# Side-chain chemistry at an antibody interface with acyl carrier protein

The target is acyl carrier protein from Gammaproteobacteria.

Target sequence: MNTVHEAKIKQIVAKVLGVNAEEIRNHENFVEAYGADSMSGIEILAGIEGAFQVRVDEAYLPQIISVDSILGFIHETLPAAECA

Starting antibody Fv, with its heavy (H:) and light (L:) chains each numbered sequentially: VH: DVQLQESGPSLVKPSQTLSLTCSVTGDSISRGIWSWIRKFPGNRLEYMGYVSSRDRTYYNPSLKSRISITRDTSKNQYYLDLNSVTTEDTATYYCANTDRGYWGQGTLVTVSA VL: DIVLTQSPATLSVTPGNSVSLSCRASQSIYGNVHWYQQKSHESPRLLIKYKSTLESGIPSRFSGSGSGTDFTLSINSVETEDFGMYFCQQISWDGPTFGGGTKLEIK

Predicted starting complex, target first:
């Protein structure tokens, strides 16, 4: 179930940060592992909004800094029917 | 085994540029985050900045107008330039890849007239 | 601008006793906190990543915990090789910062 969401998130992150999606480790902080900055964070957030059809308040940016944290946020936000 | 080694002057005069080299063996600097961190007298640490893949950089805002971090992947080295130093820049300077837990031994740089 | 405040500044302990070192962030950092040890004349050594993950080769007497803005490094049964400086570090979109450090010394 989470594998589809994980792949979408990794594709977004890889595109924004200029890294290979296959090299992204889910628990790693994007700043520390890939040199992301706040502008990259805003772009990732926008990509997540579009890909998952959600609205993400910019105030959540500090929380969504790894693939795992994005997965957690999306699972708390998306209706359960979309995981099926 | 990965080793990081700082080299450069131990004494710099105020208003000069402090230039340090980090030589890396056992791993390539072409990937990852390669940082400079300094420890002041009194044991306070400051994260100065990094260079990463595609020469992307981050600089601590307090140093932004004075700091430059660059790399040469063919030599497997990366560099710190800190312009217009004052005695407040006296510190032990470390090169590091903190994501992977790699640190150099540190080099003390004294800024003194 | 995330400020990390470590307390106490100095902690004196008899070997064999347990201690807890505090790191408080000025805003939530969501477990994006690392802990380092620095002994005299040595480089910092990573102990704990992401609040609670023990680095390979670090003794199990070290542990990390906390949430939100309040984080703790615990050392169960302090040994003589544990004396030195301890730093917390946060990594946010605004870049990494370090706490001011706690000196752990023999009582």
């Amino acid at each position: 179930m989470n594998t589809v969401h994980e792949a979408k998130i990794k594709q977004i992150v890889a595109k924004v940060l200029g890294v290979n999606a296959e090299e992204i480790r889910n628990h790693e902080n994007f700043v520390e592992a890939y040199g992301a900055d706040s502008m990259s964070g805003i772009e990732i957030l926008a990509g997540i909004e579009g890909a998952f059809q959600v609205r993400v308040d910019e105030a959540y940016l500090p929380q969504i800094i790894s693939v795992d944290s994005i997965l957690g946020f999306i699972h708390e936000t998306l209706p359960a029917a979309e995981c099926a | 085994d990965v080793q990081l080694q700082e080299s450069g002057p131990s004494l710099v005069k105020p208003s000069q540029t402090l230039s340090l080299t980090c030589s890396v063996t056992g791993d390539s600097i072409s990937r990852g985050i390669w940082s400079w961190i300094r420890k002041f007298p009194g044991n306070r640490l400051e994260y100065m900045g990094y260079v990463s893949s595609r020469d992307r950089t981050y600089y601590n805002p307090s140093l932004k107008s004075r700091i430059s971090i660059t790399r040469d992947t063919s030599k497997n080295q990366y560099y710190l330039d800190l312009n217009s130093v004052t005695t407040e820049d006296t510190a032990t300077y470390y090169c590091a890849n903190t994501d992977r837990g790699y640190w150099g031994q540190g080099t003390l740089v004294t800024v003194s007239a | 601008d995330i400020v990390l405040t470590q307390s106490p500044a100095t902690l004196s302990v008899t070997p064999g006793n347990s201690v807890s070192l505090s790191c408080r962030a000025s805003q939530s950092i969501y477990g994006n906190v690392h802990w380092y040890q620095q002994k005299s004349h040595e480089s910092p050594r990573l102990l704990i990543k992401y609040k609670s993950t023990l680095e390979s080769g670090i003794p199990s007497r070290f542990s990390g915990s906390g949430s939100g803005t309040d984080f703790t490094l615990s050392i169960n049964s302090v040994e003589t090789e544990d004396f030195g400086m301890y730093f917390c570090q946060q990594i946010s979109w605004d870049g990494p910062t370090f706490g001011g450090g706690t000196k752990l010394e023999i009582k």

All structures and outcomes described here are computational predictions, not experimental measurements.

## Light-chain contacts around target N29

The mutant L:Y30K + L:Y50F is strongly disfavored by the calculation. In the starting design, L:Y30 rests against target P62 and Q63, while L:Y50 lies along H27, E28 and N29 and hydrogen-bonds to E32 and the N29 backbone. The mutant has no reliable pose. Losing the L:Y50 hydroxyl or replacing the L:Y30 ring with a flexible, charged chain could be responsible.

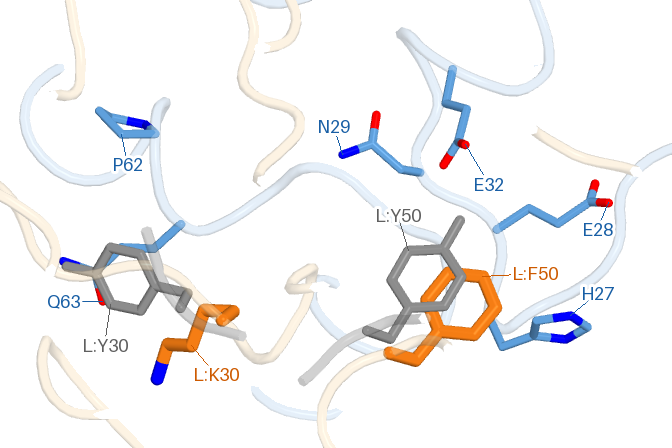
L:Y30K and L:Y50F with target H27, E28, N29, E32, P62 and Q63, showing old side chains in gray, new ones in orange and target residues in blue. Here and below, any dashes link polar atoms that lie close in one sampled model; the description keeps to bonds found in a majority of the models.

With L:Y30F + L:N32S, predicted binding is essentially unchanged, and the starting design is retained. Phenylalanine still covers target P62 and Q63, suggesting that the ring is sufficient there. Serine keeps the hydrogen bond to N29 and adds one to E32. Elsewhere, H:R56 and L:Y50 lose their bonds to the backbones of Y34 and N29, respectively, while H:D99 is no longer close to the like-charged E28. These changes may roughly cancel.

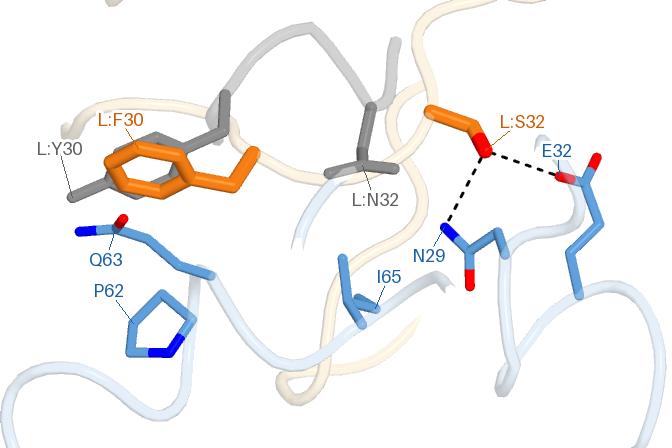
L:Y30F and L:N32S with target N29, E32, P62, Q63 and I65.

Predicted affinity decreases sharply for L:Y50R + L:I91E. The original L:I91 fits against target N29, V31 and E32, and its backbone hydrogen-bonds to N29. The mutant cannot be placed with confidence, but glutamate here would plausibly be repelled by E32, and arginine may poorly replace the flat ring of L:Y50.

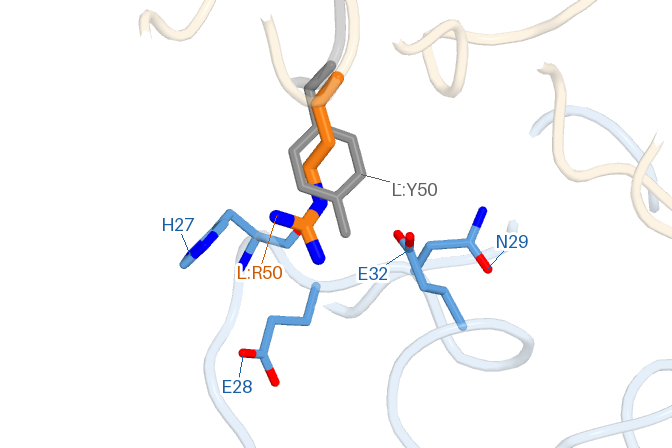
L:Y50R, laid onto the earlier design's pose, with target H27, E28, N29 and E32.

L:I91R alone is also predicted to be very harmful and gives no dependable pose. Although a positive charge might seem to complement target E32, the site appears to need the compact, nonpolar shape that isoleucine presents to V31.

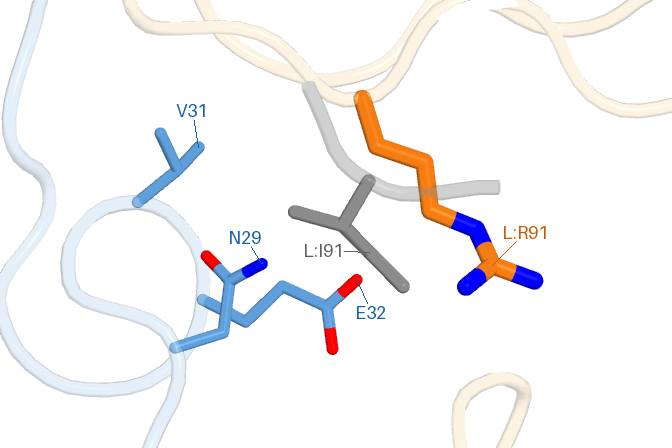
L:I91R with target N29, V31 and E32.

## The target surface from V31 to G35

For H:Y50L + L:D94A, predicted binding is greatly reduced and the complex is no longer confidently modelled. H:Y50 lies on target G35 and hydrogen-bonds to its backbone, whereas L:D94 has no consistent contact. Glycine leaves the backbone accessible to a flat ring, so the branched leucine is the likelier cause, though an indirect effect of L:D94A remains possible.

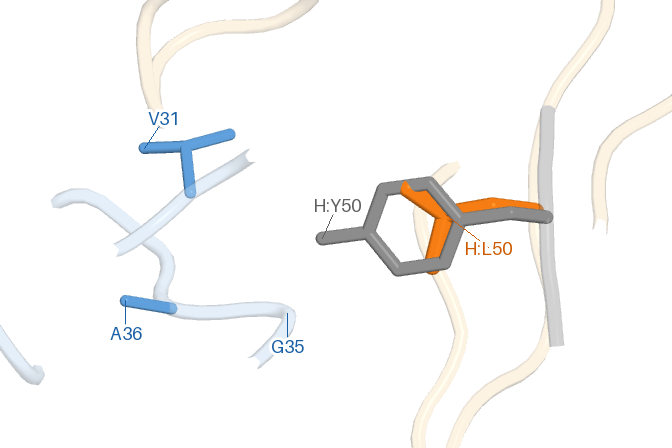
H:Y50L, laid onto the earlier design's pose, with target V31, G35 and A36.

H:Y50F improves predicted binding, and this mutant becomes the best design so far. The hydrogen bond to target G35 disappears, but the ring stays against that residue and now also touches V31. The hydroxyl is apparently dispensable, perhaps because its bond does not repay the cost of removing it from water.

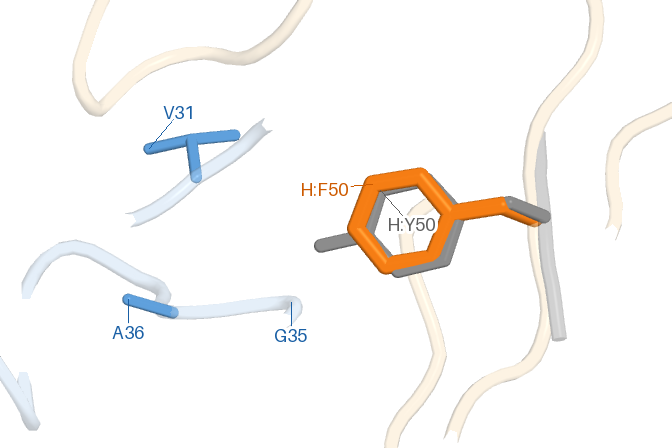
H:Y50F with target V31, G35 and A36.

Adding L:H34N + L:Y50S to this design lowers predicted affinity. Asparagine preserves the hydrogen bond from L:H34 to target E32 but not the packing against it. Serine keeps none of the contacts of L:Y50 with H27, N29 and E32. In the heavy chain, H:I33 moves from A33 to E32 and H:R54 leaves G18. The smaller side chains probably cover this polar patch too sparsely.

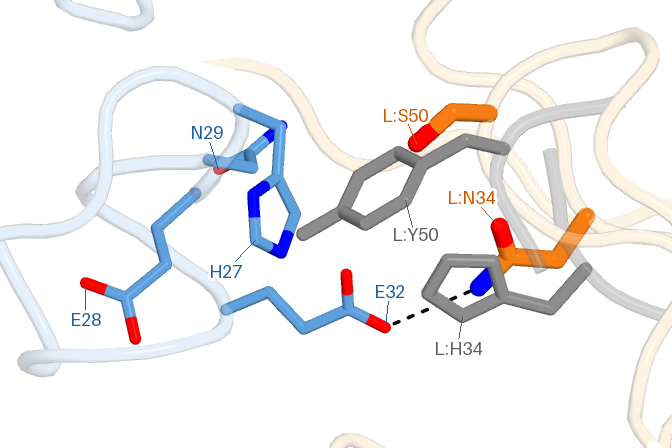
L:H34N and L:Y50S with target H27, E28, N29 and E32.

The calculation strongly disfavors L:Y30F + L:I91M, which yields no trustworthy pose. Since L:Y30F kept its contacts with target P62 and Q63 in an earlier mutant, suspicion falls on methionine. It is nonpolar, but longer and more flexible than isoleucine, and may fit poorly among N29, V31 and E32.

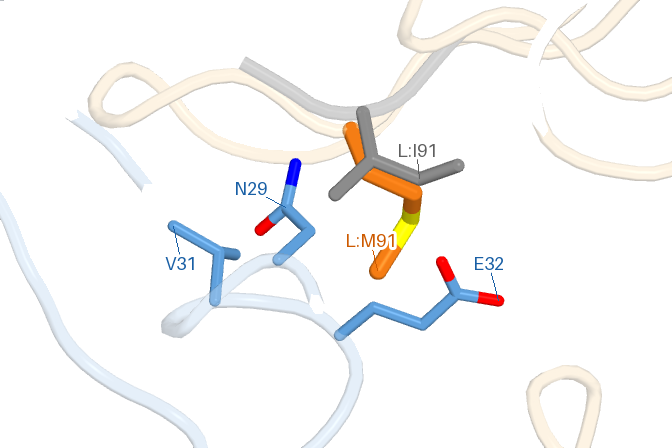
L:I91M with target N29, V31 and E32.

H:F50A causes a large decrease in predicted affinity and leaves the pose uncertain. A methyl group is unlikely to span target V31 and G35 as phenylalanine does. Together with H:Y50F, this single edit suggests that the ring supplies the useful contact.

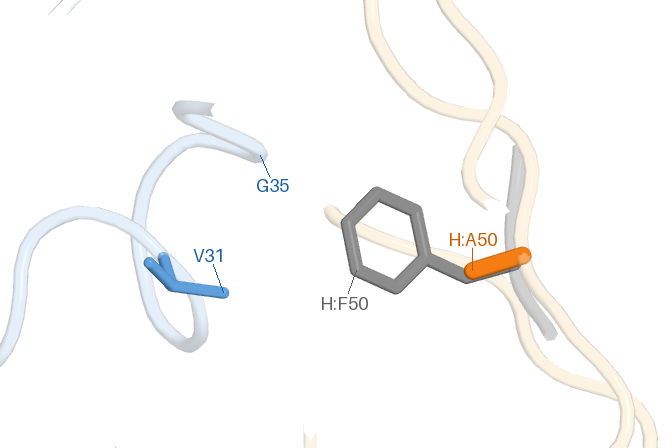
H:F50A, laid onto the earlier design's pose, with target V31 and G35.

## The tryptophan site and the acidic residues of the target

Predicted binding is much reduced by H:R31Q + L:W93R, with no reliable model of the complex. In the best design so far, H:R31 forms a salt bridge with target E23. L:W93 nestles among F30, V31, A36, D37, S38, G41, L61 and I65 and hydrogen-bonds to the L61 backbone. Glutamine cannot form the salt bridge, and arginine would bring charge into a largely nonpolar site, so either edit could be at fault.

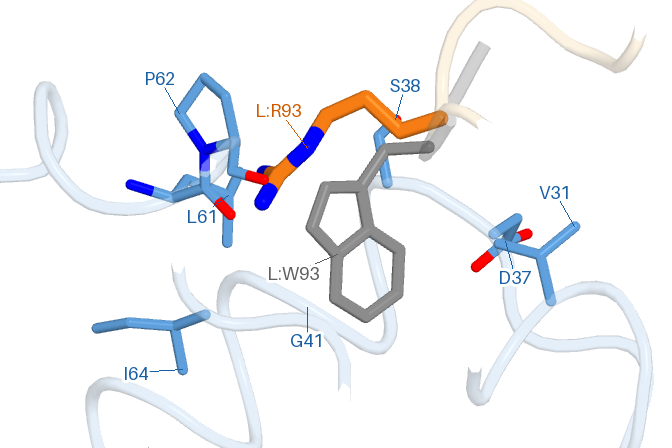
L:W93R, laid onto the earlier design's pose, with target V31, D37, S38, G41, L61, P62 and I64.

Predicted affinity increases with H:D99N + L:N32Q, which joins H:Y50F in the best design so far. H:D99 places a negative charge near target E28 and E32; asparagine removes it while still lying against E32 and A33. The longer L:Q32 keeps the hydrogen bond to N29 and also reaches I65. Both relief of repulsion and added packing may contribute, but neither edit is tested alone.

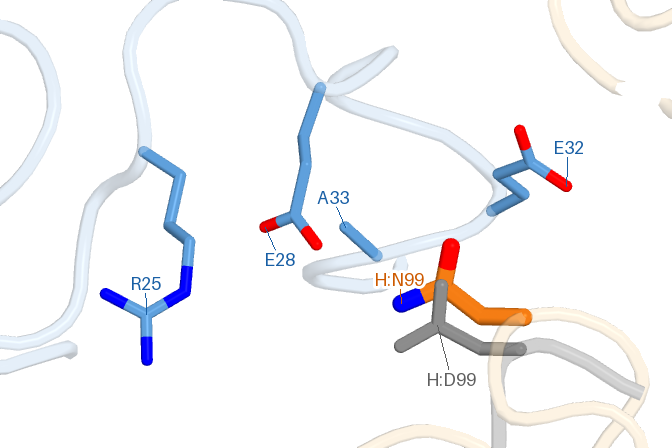
H:D99N with target R25, E28, E32 and A33.

On this new background, H:R31Y + L:W93F is predicted to be severely harmful, and no clear pose emerges. Tyrosine lacks the charge that pairs H:R31 with target E23. Phenylalanine is smaller than tryptophan and has no ring NH to offer the L61 backbone. The two losses cannot be separated in this mutant.

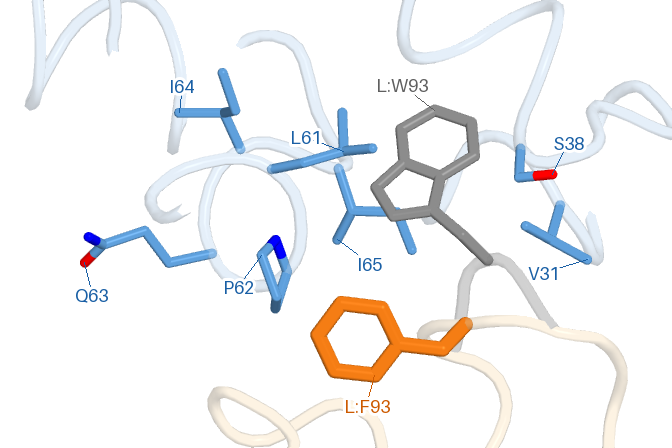
L:W93F, laid onto the earlier design's pose, with target V31, S38, L61, P62, Q63, I64 and I65.

H:R31F + L:S92A greatly reduces predicted binding. Phenylalanine only grazes target E23, where arginine forms a salt bridge, while L:A92 brushes V31 and I65 much as serine does. Loss of the charge pair is therefore the more apparent explanation.

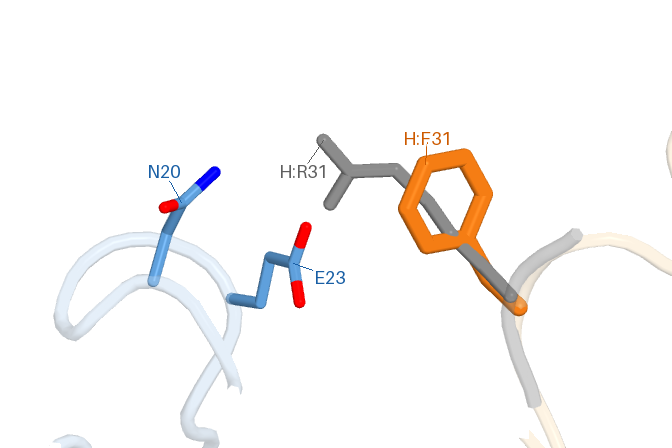
H:R31F with target N20 and E23.

A steep fall in predicted affinity follows H:S52A + L:S92V, and the mutant lacks a credible pose. Both serines are marginal at the interface, H:S52 beside target Y34 and G35 and L:S92 beside V31 and I65, so the contacts do not explain the result. Crowding by valine or a change in loop shape is conceivable.

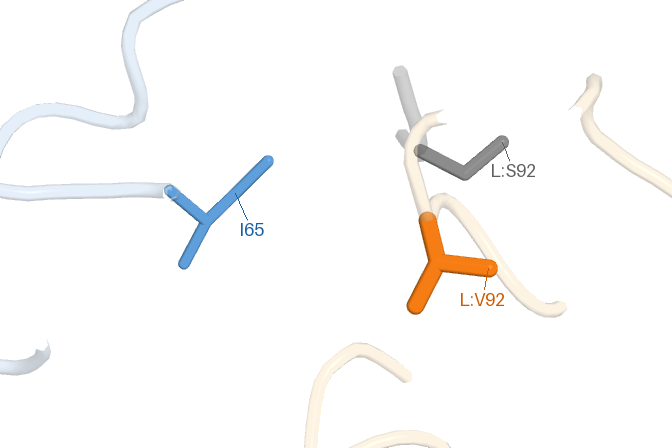
L:S92V with target I65.

H:R31Y by itself is heavily disfavored by the calculation and cannot be positioned reliably. This supports a role for the salt bridge to target E23, which a neutral ring cannot reproduce. It also means that the earlier result for H:R31Y + L:W93F says little about L:W93F.

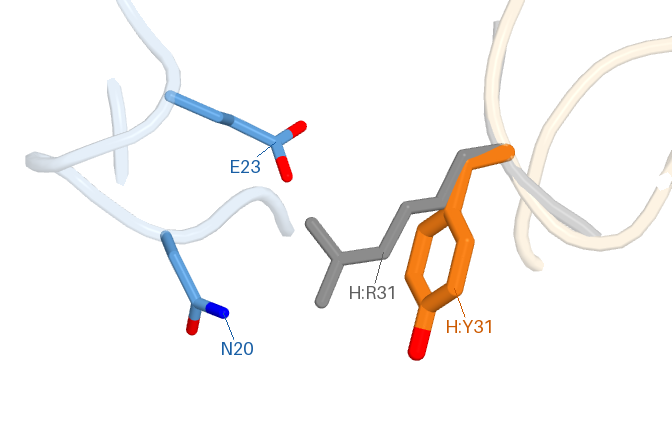
H:R31Y, laid onto the earlier design's pose, with target N20 and E23.

## Position H:50 and its neighbors at the interface

For H:F50L + L:I91Q, predicted binding is far weaker and the pose is unresolved. The edits remove the ring over target G35 and put a polar amide where isoleucine meets N29, V31 and E32. Both positions have proved sensitive to single edits, so either change might suffice.

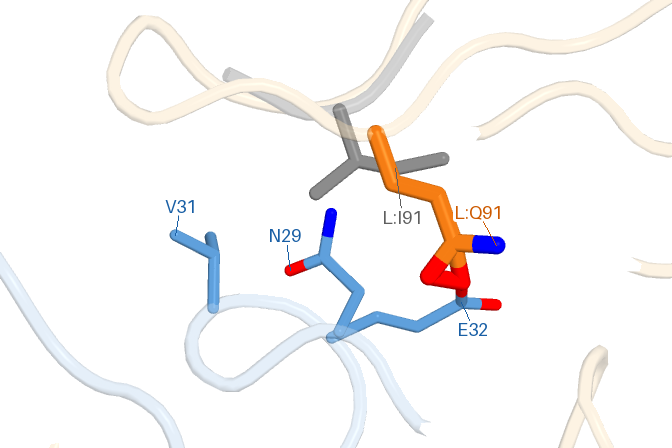
L:I91Q with target N29, V31 and E32.

Predicted affinity decreases greatly with H:F50L + H:R56K. Both original residues lie against target G35, but the mutant shifts across the target. H:L50 now meets M39 and I42, while H:K56 lies along I42, L45, A46 and E49, forming a salt bridge with E49 and a hydrogen bond to the V56 backbone. L:Y50 loses its contact with H27. The new interactions, though chemically reasonable, apparently do not make up for the original arrangement.

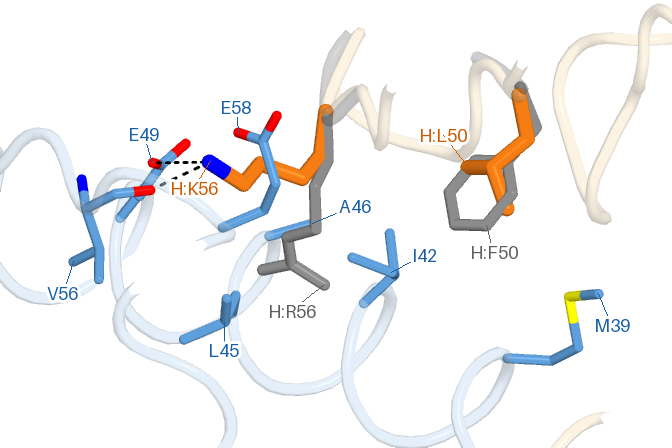
H:F50L and H:R56K, with the old binder laid onto the new pose, beside target M39, I42, L45, A46, E49, V56 and E58.

H:R31D + H:F50L is predicted to be very harmful as well. The antibody adopts a different pose, in which H:D31 has no lasting contact and H:L50 again sits on target M39 and I42 instead of G35. Aspartate would be expected to repel E23, and leucine may hold the original site less well than a ring.

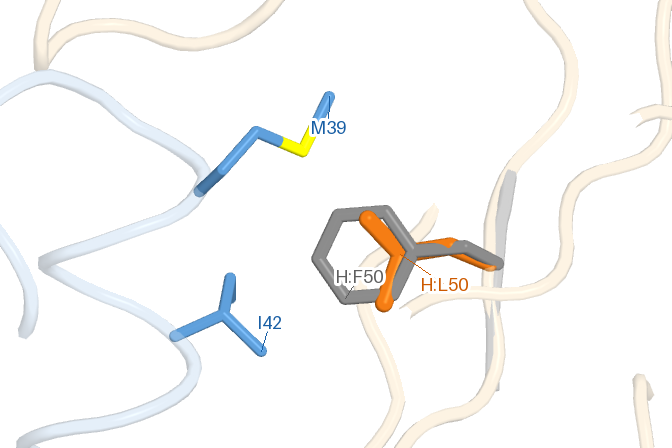
H:F50L, with the old binder laid onto the new pose, beside target M39 and I42.

## What the target asks of a binder

The best design overall carries H:Y50F + H:D99N + L:N32Q. Its interface is modelled with confidence, and its predicted binding is greatly improved over the start.

Final sequence: VH: DVQLQESGPSLVKPSQTLSLTCSVTGDSISRGIWSWIRKFPGNRLEYMGFVSSRDRTYYNPSLKSRISITRDTSKNQYYLDLNSVTTEDTATYYCANTNRGYWGQGTLVTVSA VL: DIVLTQSPATLSVTPGNSVSLSCRASQSIYGQVHWYQQKSHESPRLLIKYKSTLESGIPSRFSGSGSGTDFTLSINSVETEDFGMYFCQQISWDGPTFGGGTKLEIK

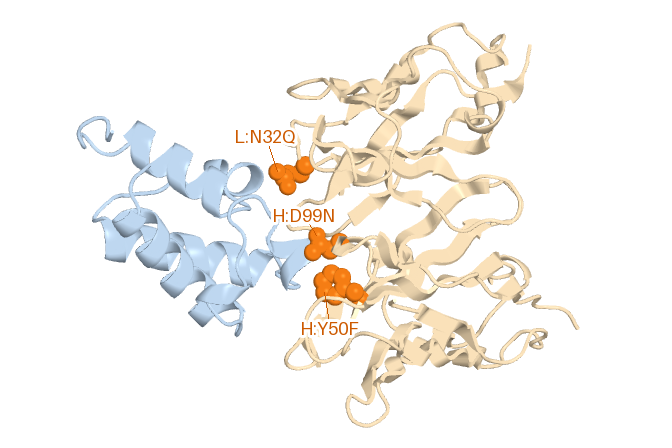
The whole final complex, with the target in pale blue, the binder in pale orange and side chains that differ from the start as orange spheres.

The predictions favor an aromatic ring at H:50 over target G35, preferably phenylalanine, a compact isoleucine at L:91 against V31, and a positive arginine at H:31 opposite E23. Single edits support each of these preferences. Tryptophan at L:93 makes the broadest contact, between F30, S38, L61 and their neighbors, although its replacements occur only alongside other edits.

Around target N29 and E32, the favored design combines side chains that both pack and hydrogen-bond: tyrosine at L:50, histidine at L:34 and glutamine at L:32. It pairs these with a neutral asparagine at H:99, near the acidic E28 and E32. At L:30, either tyrosine or phenylalanine can cover P62 and Q63.

The calculations argue against small or aliphatic residues at H:50, long or charged ones at L:91, loss of the positive charge at H:31, and shrinking L:H34 and L:Y50 together. They also caution against treating the lightly contacting H:S52 and L:S92 as free to vary. The favored edits are conservative ones that keep each side chain's place on the target while adjusting its polarity or reach.